Client: The target is a Vibrio toxin of the RelE/ParE family, from a type II toxin-antitoxin system: MGAEIVYTNTFVNNIDERIHHLSQWNESTDAIIERLDSLIARFEGVVSEHAFSCQLCNELSQLGIYTVRQYTYDDFRILYEVDEDTNTVYALLLLGTKQNIQKALVDYCLLNR

The starting design is a 73-residue minibinder: SDYVPAKVVPLVIAFNQLVKRAKVDPEEAKRRFAKRLRKRLKKGKMSKELFDKLMEAVEKGDPEAIQEILENA

Backbone model:
Amino acid sequence: MGAEIVYTNTFVNNIDERIHHLSQWNESTDAIIERLDSLIARFEGVVSEHAFSCQLCNELSQLGIYTVRQYTYDDFRILYEVDEDTNTVYALLLLGTKQNIQKALVDYCLLNR
Amino acid sequence: SDYVPAKVVPLVIAFNQLVKRAKVDPEEAKRRFAKRLRKRLKKGKMSKELFDKLMEAVEKGDPEAIQEILENA
């Protein structure tokens, strides 16, 4: 039985931020959305059956946080956690692979984003 | 309400783009939104019931109805 996957409101806001950022470069909005659709479909395909197969988030593990994993595809990173008791994957943040994770985490912790 | 179900995320993306595009070209915004919903329905990635509700709200030009539908999906 595959894991349930849910997304934080911050993750959804990160999608809009990524579309805005990438659209400044010469990629059409439609193409960016297709990339994001592919990312989400692949992420869900992997973590629904193999929630622990992805590596820990390196930056957070260096801070002693071992509950956050990352999925990387097509220059995106999805940070997620697994609740084993409910068999639920919580997709927390969407970042670009070169995006500063410390800033993104501060914004997430303030909960006003 | 604190989390968005996986099946709803692509629809929220589409809705946010509808709102943004409608400030410039409302009819094009509606066409693009509808095209994206039809594609998802054809691929079996959304229910007919949800599709029909969203299309009715689009035809009425009622973005608040769309938002409410997505929040309750």

Where do they meet?

Consultant: The binder's N-terminal loop pairs with the target strand at Ile5 and Tyr7. Its helix 1 lies against target Val12, Ile15, Asp16 and Ile33, while helix 2 faces target Asp30, Glu34 and Asp37. All structures and outcomes here are computed predictions, not measurements.

Client: Each round mutates the working design, the best so far. What about I13V and N16Y, in helix 1?

Consultant: The pair comes out far behind in the prediction. Binder Ile13 packed against target Ile15 and Ile33, and binder Asn16 hydrogen-bonded to target Asp16. The variant cannot be placed reliably, leaving the responsible mutation unclear.

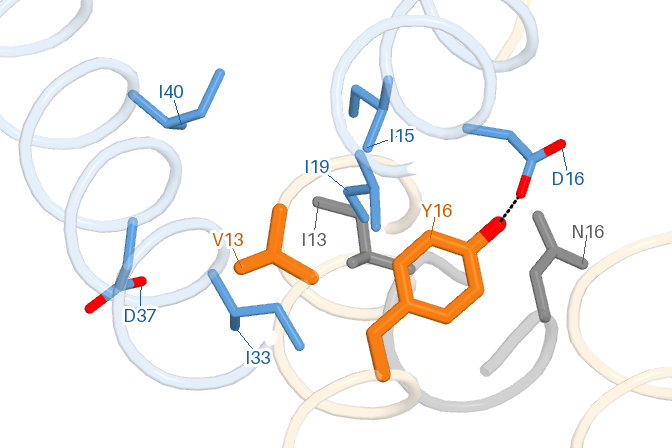
I13V and N16Y near target Ile15, Asp16 and Ile33, with old side chains gray, new ones orange and target residues blue. Here and below, any dashes link polar atoms that lie close in one sampled model; the description keeps to bonds found in a majority of the models.

Client: And R36Q with K39R, in helix 2?

Consultant: They are expected to hurt. Binder Arg36 and Lys39 formed salt bridges with target Asp37 and Glu34, respectively. Glutamine gives up a positive charge, which may matter, but the new binding mode is uncertain.

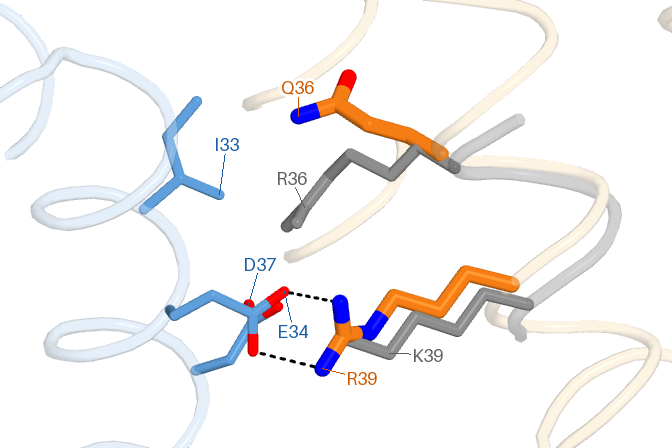
R36Q and K39R beside target Ile33, Glu34 and Asp37.

Client: How about I13F in helix 1 with R32N in helix 2?

Consultant: The modelled interface deteriorates sharply, and no dependable pose emerges. Phenylalanine adds bulk by target Ile15, while asparagine cannot keep binder Arg32's salt bridge to target Asp30. Either could contribute.

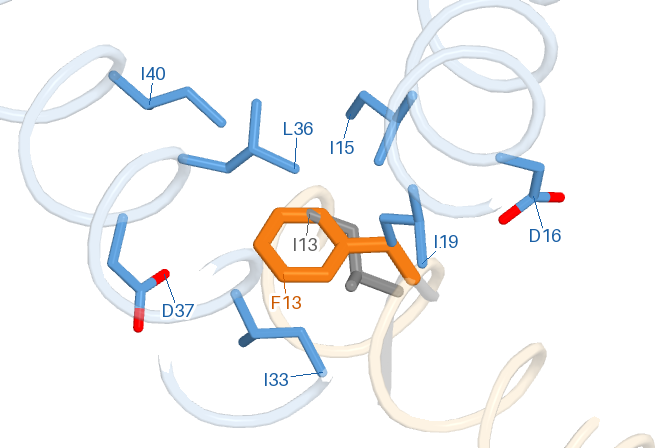
I13F with target Ile15, Ile19 and Ile33.

Client: What do V4M and A6K do in the N-terminal loop?

Consultant: They make the design far less likely to bind, by the model. Binder Val4 and Ala6 made backbone hydrogen bonds with target Tyr7 and Ile5. Longer side chains might disturb that pairing, though the variant's position is unresolved.

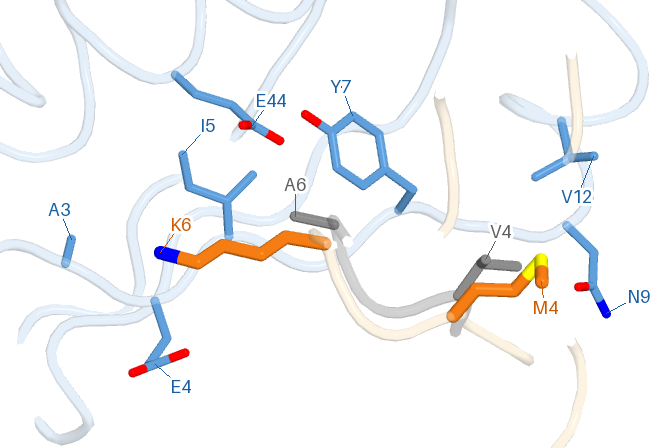
V4M and A6K alongside target Ile5, Tyr7 and Val12.

Client: And V9L, in helix 1?

Consultant: It is predicted to stabilize the complex greatly. Valine rested on target Tyr7; leucine also reaches target Ile15 and Ile40. Binder Ala6 loses its contact with target Tyr7, and binder Ile13 with target Ile33, but filling this hydrophobic hollow apparently outweighs that. V9L joins the working design.

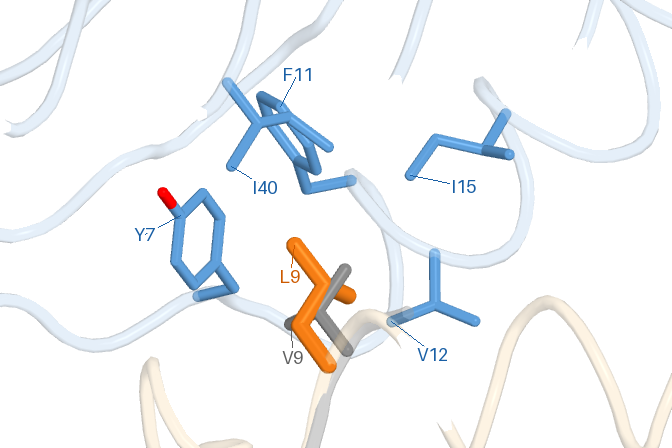
V9L among target Tyr7, Ile15 and Ile40.

Client: What about P10M and F15A, in the same helix?

Consultant: The modelled interface improves, and both are kept. Binder Pro10 had no lasting contact, whereas methionine packs against target Leu36 and Asp37. Position 15 has none before or after. Binder Arg40 and Lys45 gain salt bridges to target Asp37, and binder Arg36 gains one to target Asp30 as binder Arg21 loses its own. Methionine's reach is a plausible cause, but neither mutation is isolated.

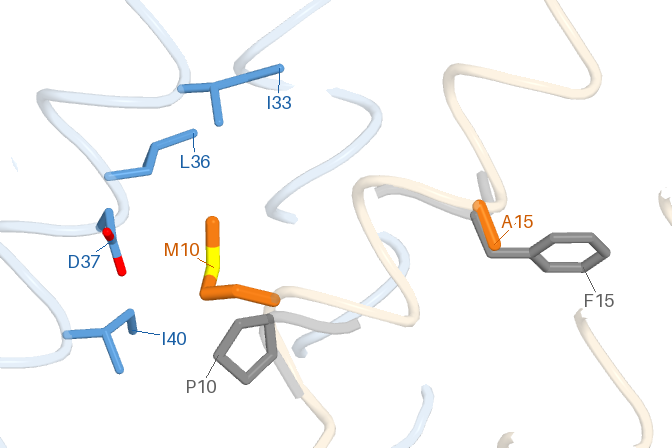
P10M and F15A, with target Leu36, Asp37 and Ile40.

Client: How does I13F fare alone?

Consultant: It comes out behind in the prediction. The ring keeps isoleucine's contact with target Ile15 and adds target Asp16 and Ile19. Its neighbors rearrange, gaining some contacts, but binder Val4 leaves target Val12 and binder Asn16 loses its hydrogen bond to target Asp16. The extra bulk seems to unsettle the fit.

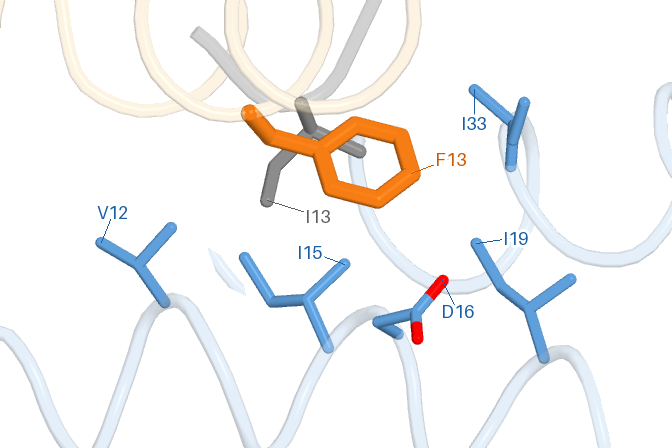
I13F near target Ile15, Asp16 and Ile19.

Client: And D2M in the loop with L9Y in helix 1?

Consultant: Together they are predicted to destabilize the complex severely, leaving no trustworthy pose. Binder Asp2 made a backbone hydrogen bond to target Asn9. Tyrosine may be too large and polar for leucine's hollow, although D2M could share the blame.

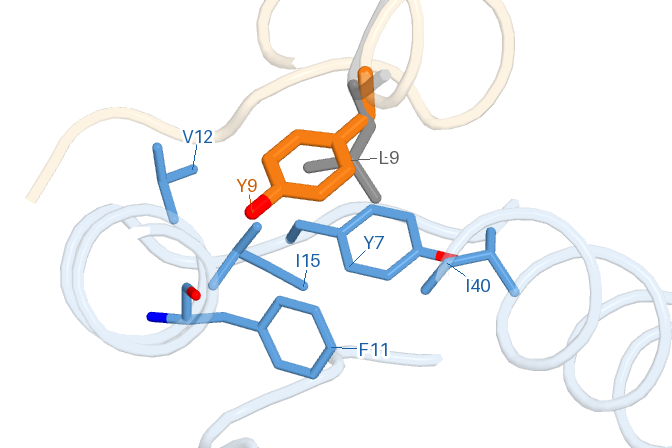
L9Y with target Tyr7, Ile15 and Ile40.

Client: What of Q17E in helix 1 and R32A in helix 2?

Consultant: The prediction stays about level, so neither is kept. Binder Gln17 lay against target Ile19; glutamate touches target Ile33 and sits near the like charge of target Asp16. Alanine drops the salt bridge to target Asp30, but binder Arg21 picks one up, perhaps compensating.

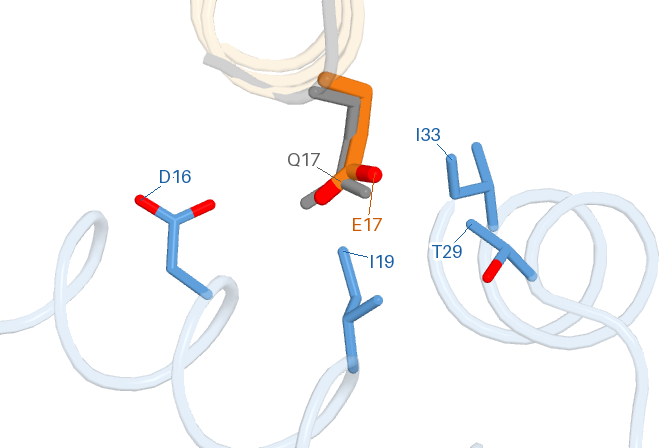
Q17E near target Asp16, Ile19 and Ile33.

Client: What happens with P5Y, in the loop?

Consultant: It is expected to hurt badly, and the variant finds no convincing placement. Binder Pro5 only grazed target Ile5, so contacts don't explain this. Proline's rigidity may hold its neighbors in shape for strand pairing.

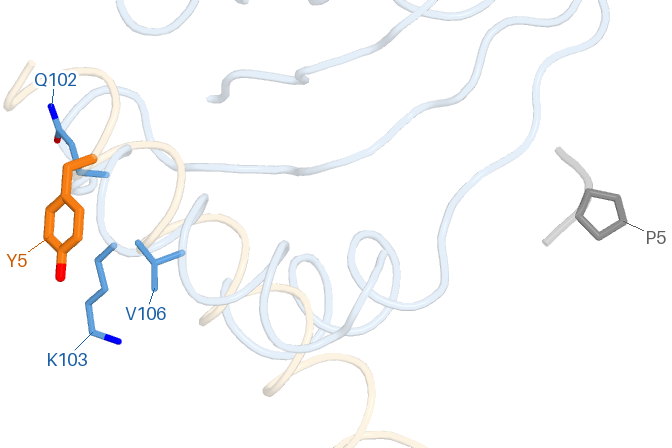
P5Y laid onto the earlier design's pose, with target Gln102, Lys103 and Val106.

Client: And E59R, in helix 3?

Consultant: The design is about as likely to bind, by the model. Neither side chain keeps hold of the target, which probably explains why reversing the charge matters so little. Binder Glu59 stays.

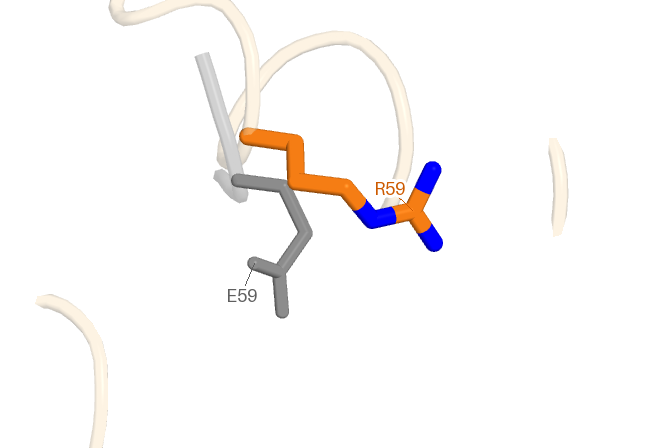
E59R, with no target residue close enough to draw.

Client: How about K20R, in helix 1?

Consultant: The modelled interface is essentially unchanged. Lysine brushed target His20, and arginine brushes target Asp16, trading one marginal contact for another. The working design keeps lysine.

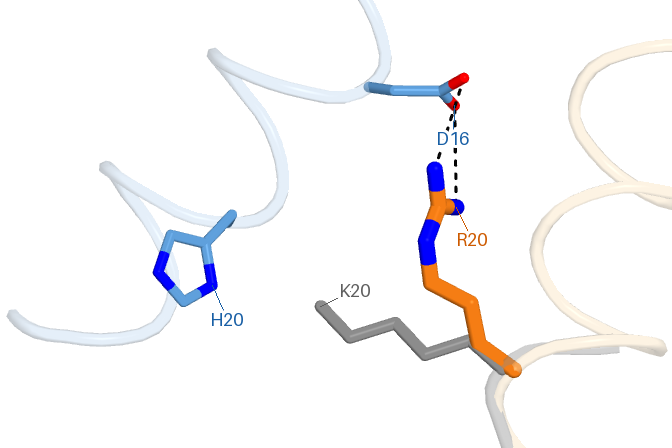
K20R beside target Asp16 and His20.

Client: What about D2N in the loop and R21E in helix 1?

Consultant: They come out ahead in the prediction and enter the working design. Binder residue 2 keeps its backbone hydrogen bond to target Asn9, and residue 21 still only skims target Thr29. Binder Lys43 gains a salt bridge to target Asp37, but the mutated residues' own contacts don't explain the improvement.

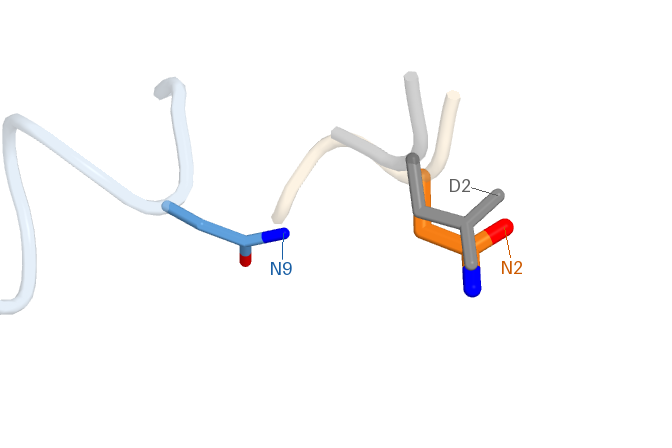
D2N next to target Asn9.

Client: And L9R in helix 1 with R40Y in helix 2?

Consultant: The modelled interface deteriorates greatly. Arginine at 9 still touches target Tyr7 and Ile40 and forms a salt bridge with target Glu44, but abandons target Ile15. Tyrosine loses binder Arg40's bridge to target Asp37, and binder Lys45's goes too. Binder Ala6 also unpairs from target Ile5. The new bridge seems poor compensation for all that.

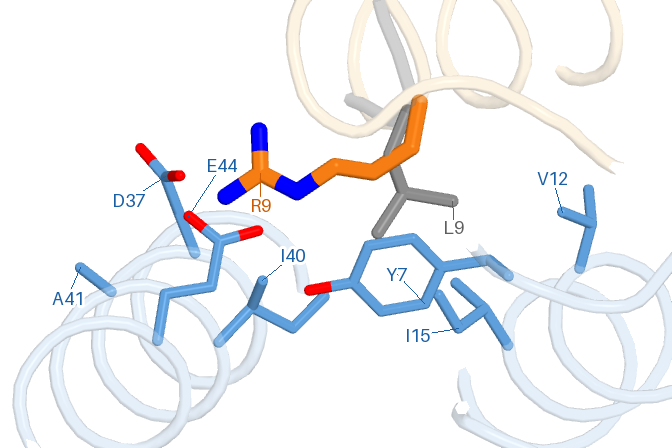
L9R with target Tyr7, Ile15, Ile40 and Glu44.

Client: What do P5L in the loop and I13R in helix 1 do?

Consultant: They leave the design much less likely to bind, by the model, and without a reliable pose. Losing proline could loosen the loop, and arginine brings charge where isoleucine met hydrophobic target Ile15. Their effects can't be separated.

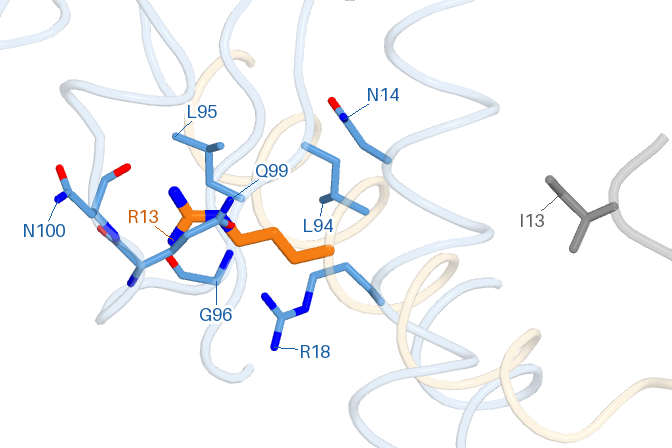
I13R laid onto the earlier design's pose, with target Asn14, Arg18 and Leu94.

Client: And N2D with I13V, in that loop and helix?

Consultant: They are expected to make little difference and are not adopted. Aspartate preserves the backbone bond to target Asn9, valine still packs against target Ile15, and binder Lys39 gains packing against target Glu34. Valine's apparent tolerance casts suspicion on N16Y in the first round, though the design has changed since.

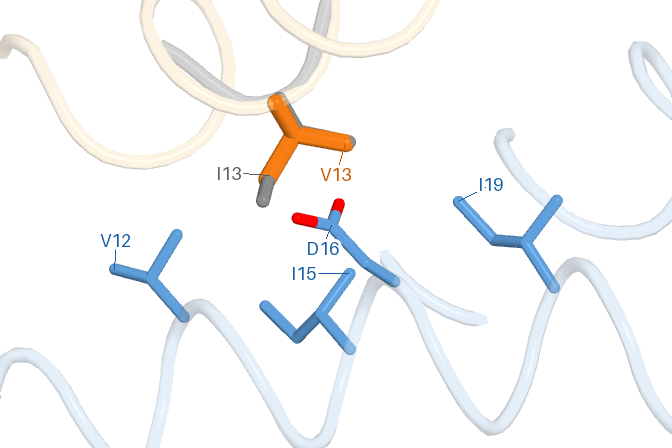
I13V near target Val12, Ile15 and Ile19.

Client: How about V4L in the loop and R40L in helix 2?

Consultant: The combination is predicted to destabilize the complex. Leucine at 4 keeps the backbone pairing but packs against target Tyr7 instead of Val12, and binder Asn2 loses its bond to target Asn9. Leucine at 40 cannot form a salt bridge with target Asp37. Either change could be costly.

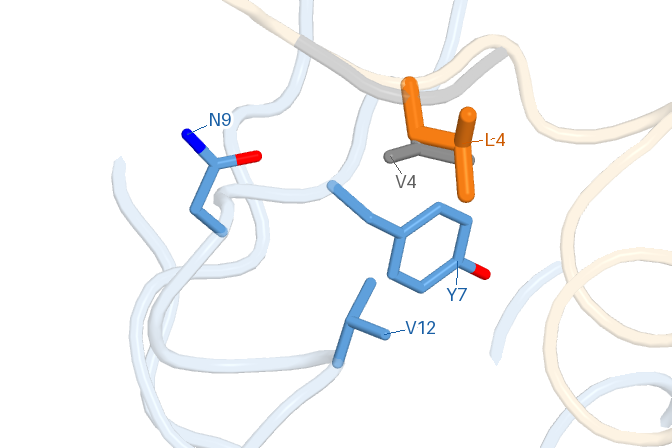
V4L with target Tyr7, Asn9 and Val12.

Client: And N2Q in the loop with R36M in helix 2?

Consultant: That variant falls behind in the prediction. Glutamine retains the backbone bond to target Asn9. Binder Arg36 bridged to target Asp30 and lay against target Ile33, whereas methionine merely grazes Ile33. Binder Lys20's hydrogen bond to target His20 and binder Lys43's bridge to target Glu34 also disappear. Losing arginine looks the likelier cause.

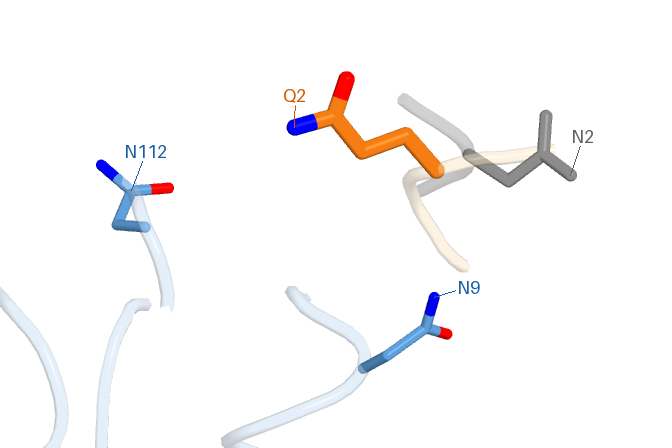
N2Q near target Asn9 and Asn112.

Client: What about N16T in helix 1 and R36K in helix 2?

Consultant: They are expected to hurt considerably. Threonine loses asparagine's hydrogen bond to target Asp16. Lysine, despite keeping the charge, makes only glancing contact with target Asp30 and Ile33. Binder Lys20 and Lys35 also let go of target His20 and Asp30, respectively. Side-chain shape seems to matter, at one position or both.

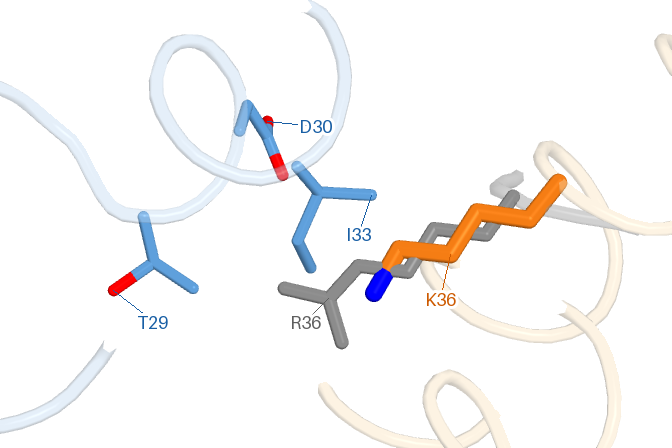
R36K beside target Thr29, Asp30 and Ile33.

Client: Which design is best overall?

Consultant: The one carrying D2N, V9L, P10M, F15A and R21E. It comes out far ahead of the start in the prediction, with a confidently modelled interface: SNYVPAKVLMLVIAANQLVKEAKVDPEEAKRRFAKRLRKRLKKGKMSKELFDKLMEAVEKGDPEAIQEILENA

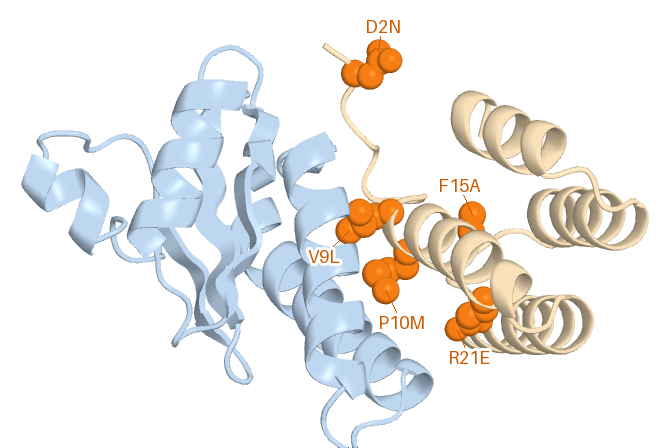
The final complex, with the target pale blue, the binder pale orange and side chains that differ from the start as orange spheres.

Client: So what does this target want from a binder?

Consultant: The predictions favor a hydrophobic center flanked by strand pairing and positive charge. The clearest preference is for binder Leu9, between target Tyr7, Ile15 and Ile40. Binder position 13 suits a modest aliphatic side chain against target Ile15, and Met10 is favored in combination with Ala15.

In the binder's loop, they favor keeping Pro5, with compact Val4 and Ala6 pairing to the target strand. Binder Asn16 supplies a hydrogen bond to target Asp16. Basic binder residues, especially Arg36 and Arg40, complement the target's acidic Asp30, Glu34 and Asp37.

They disfavor aromatic or charged residues at binder positions 9 and 13, larger side chains at 4 to 6, and replacing Asn16, Arg36 or Arg40. Most of those warnings come from paired mutations; only I13F and P5Y are shown to hurt the prediction on their own.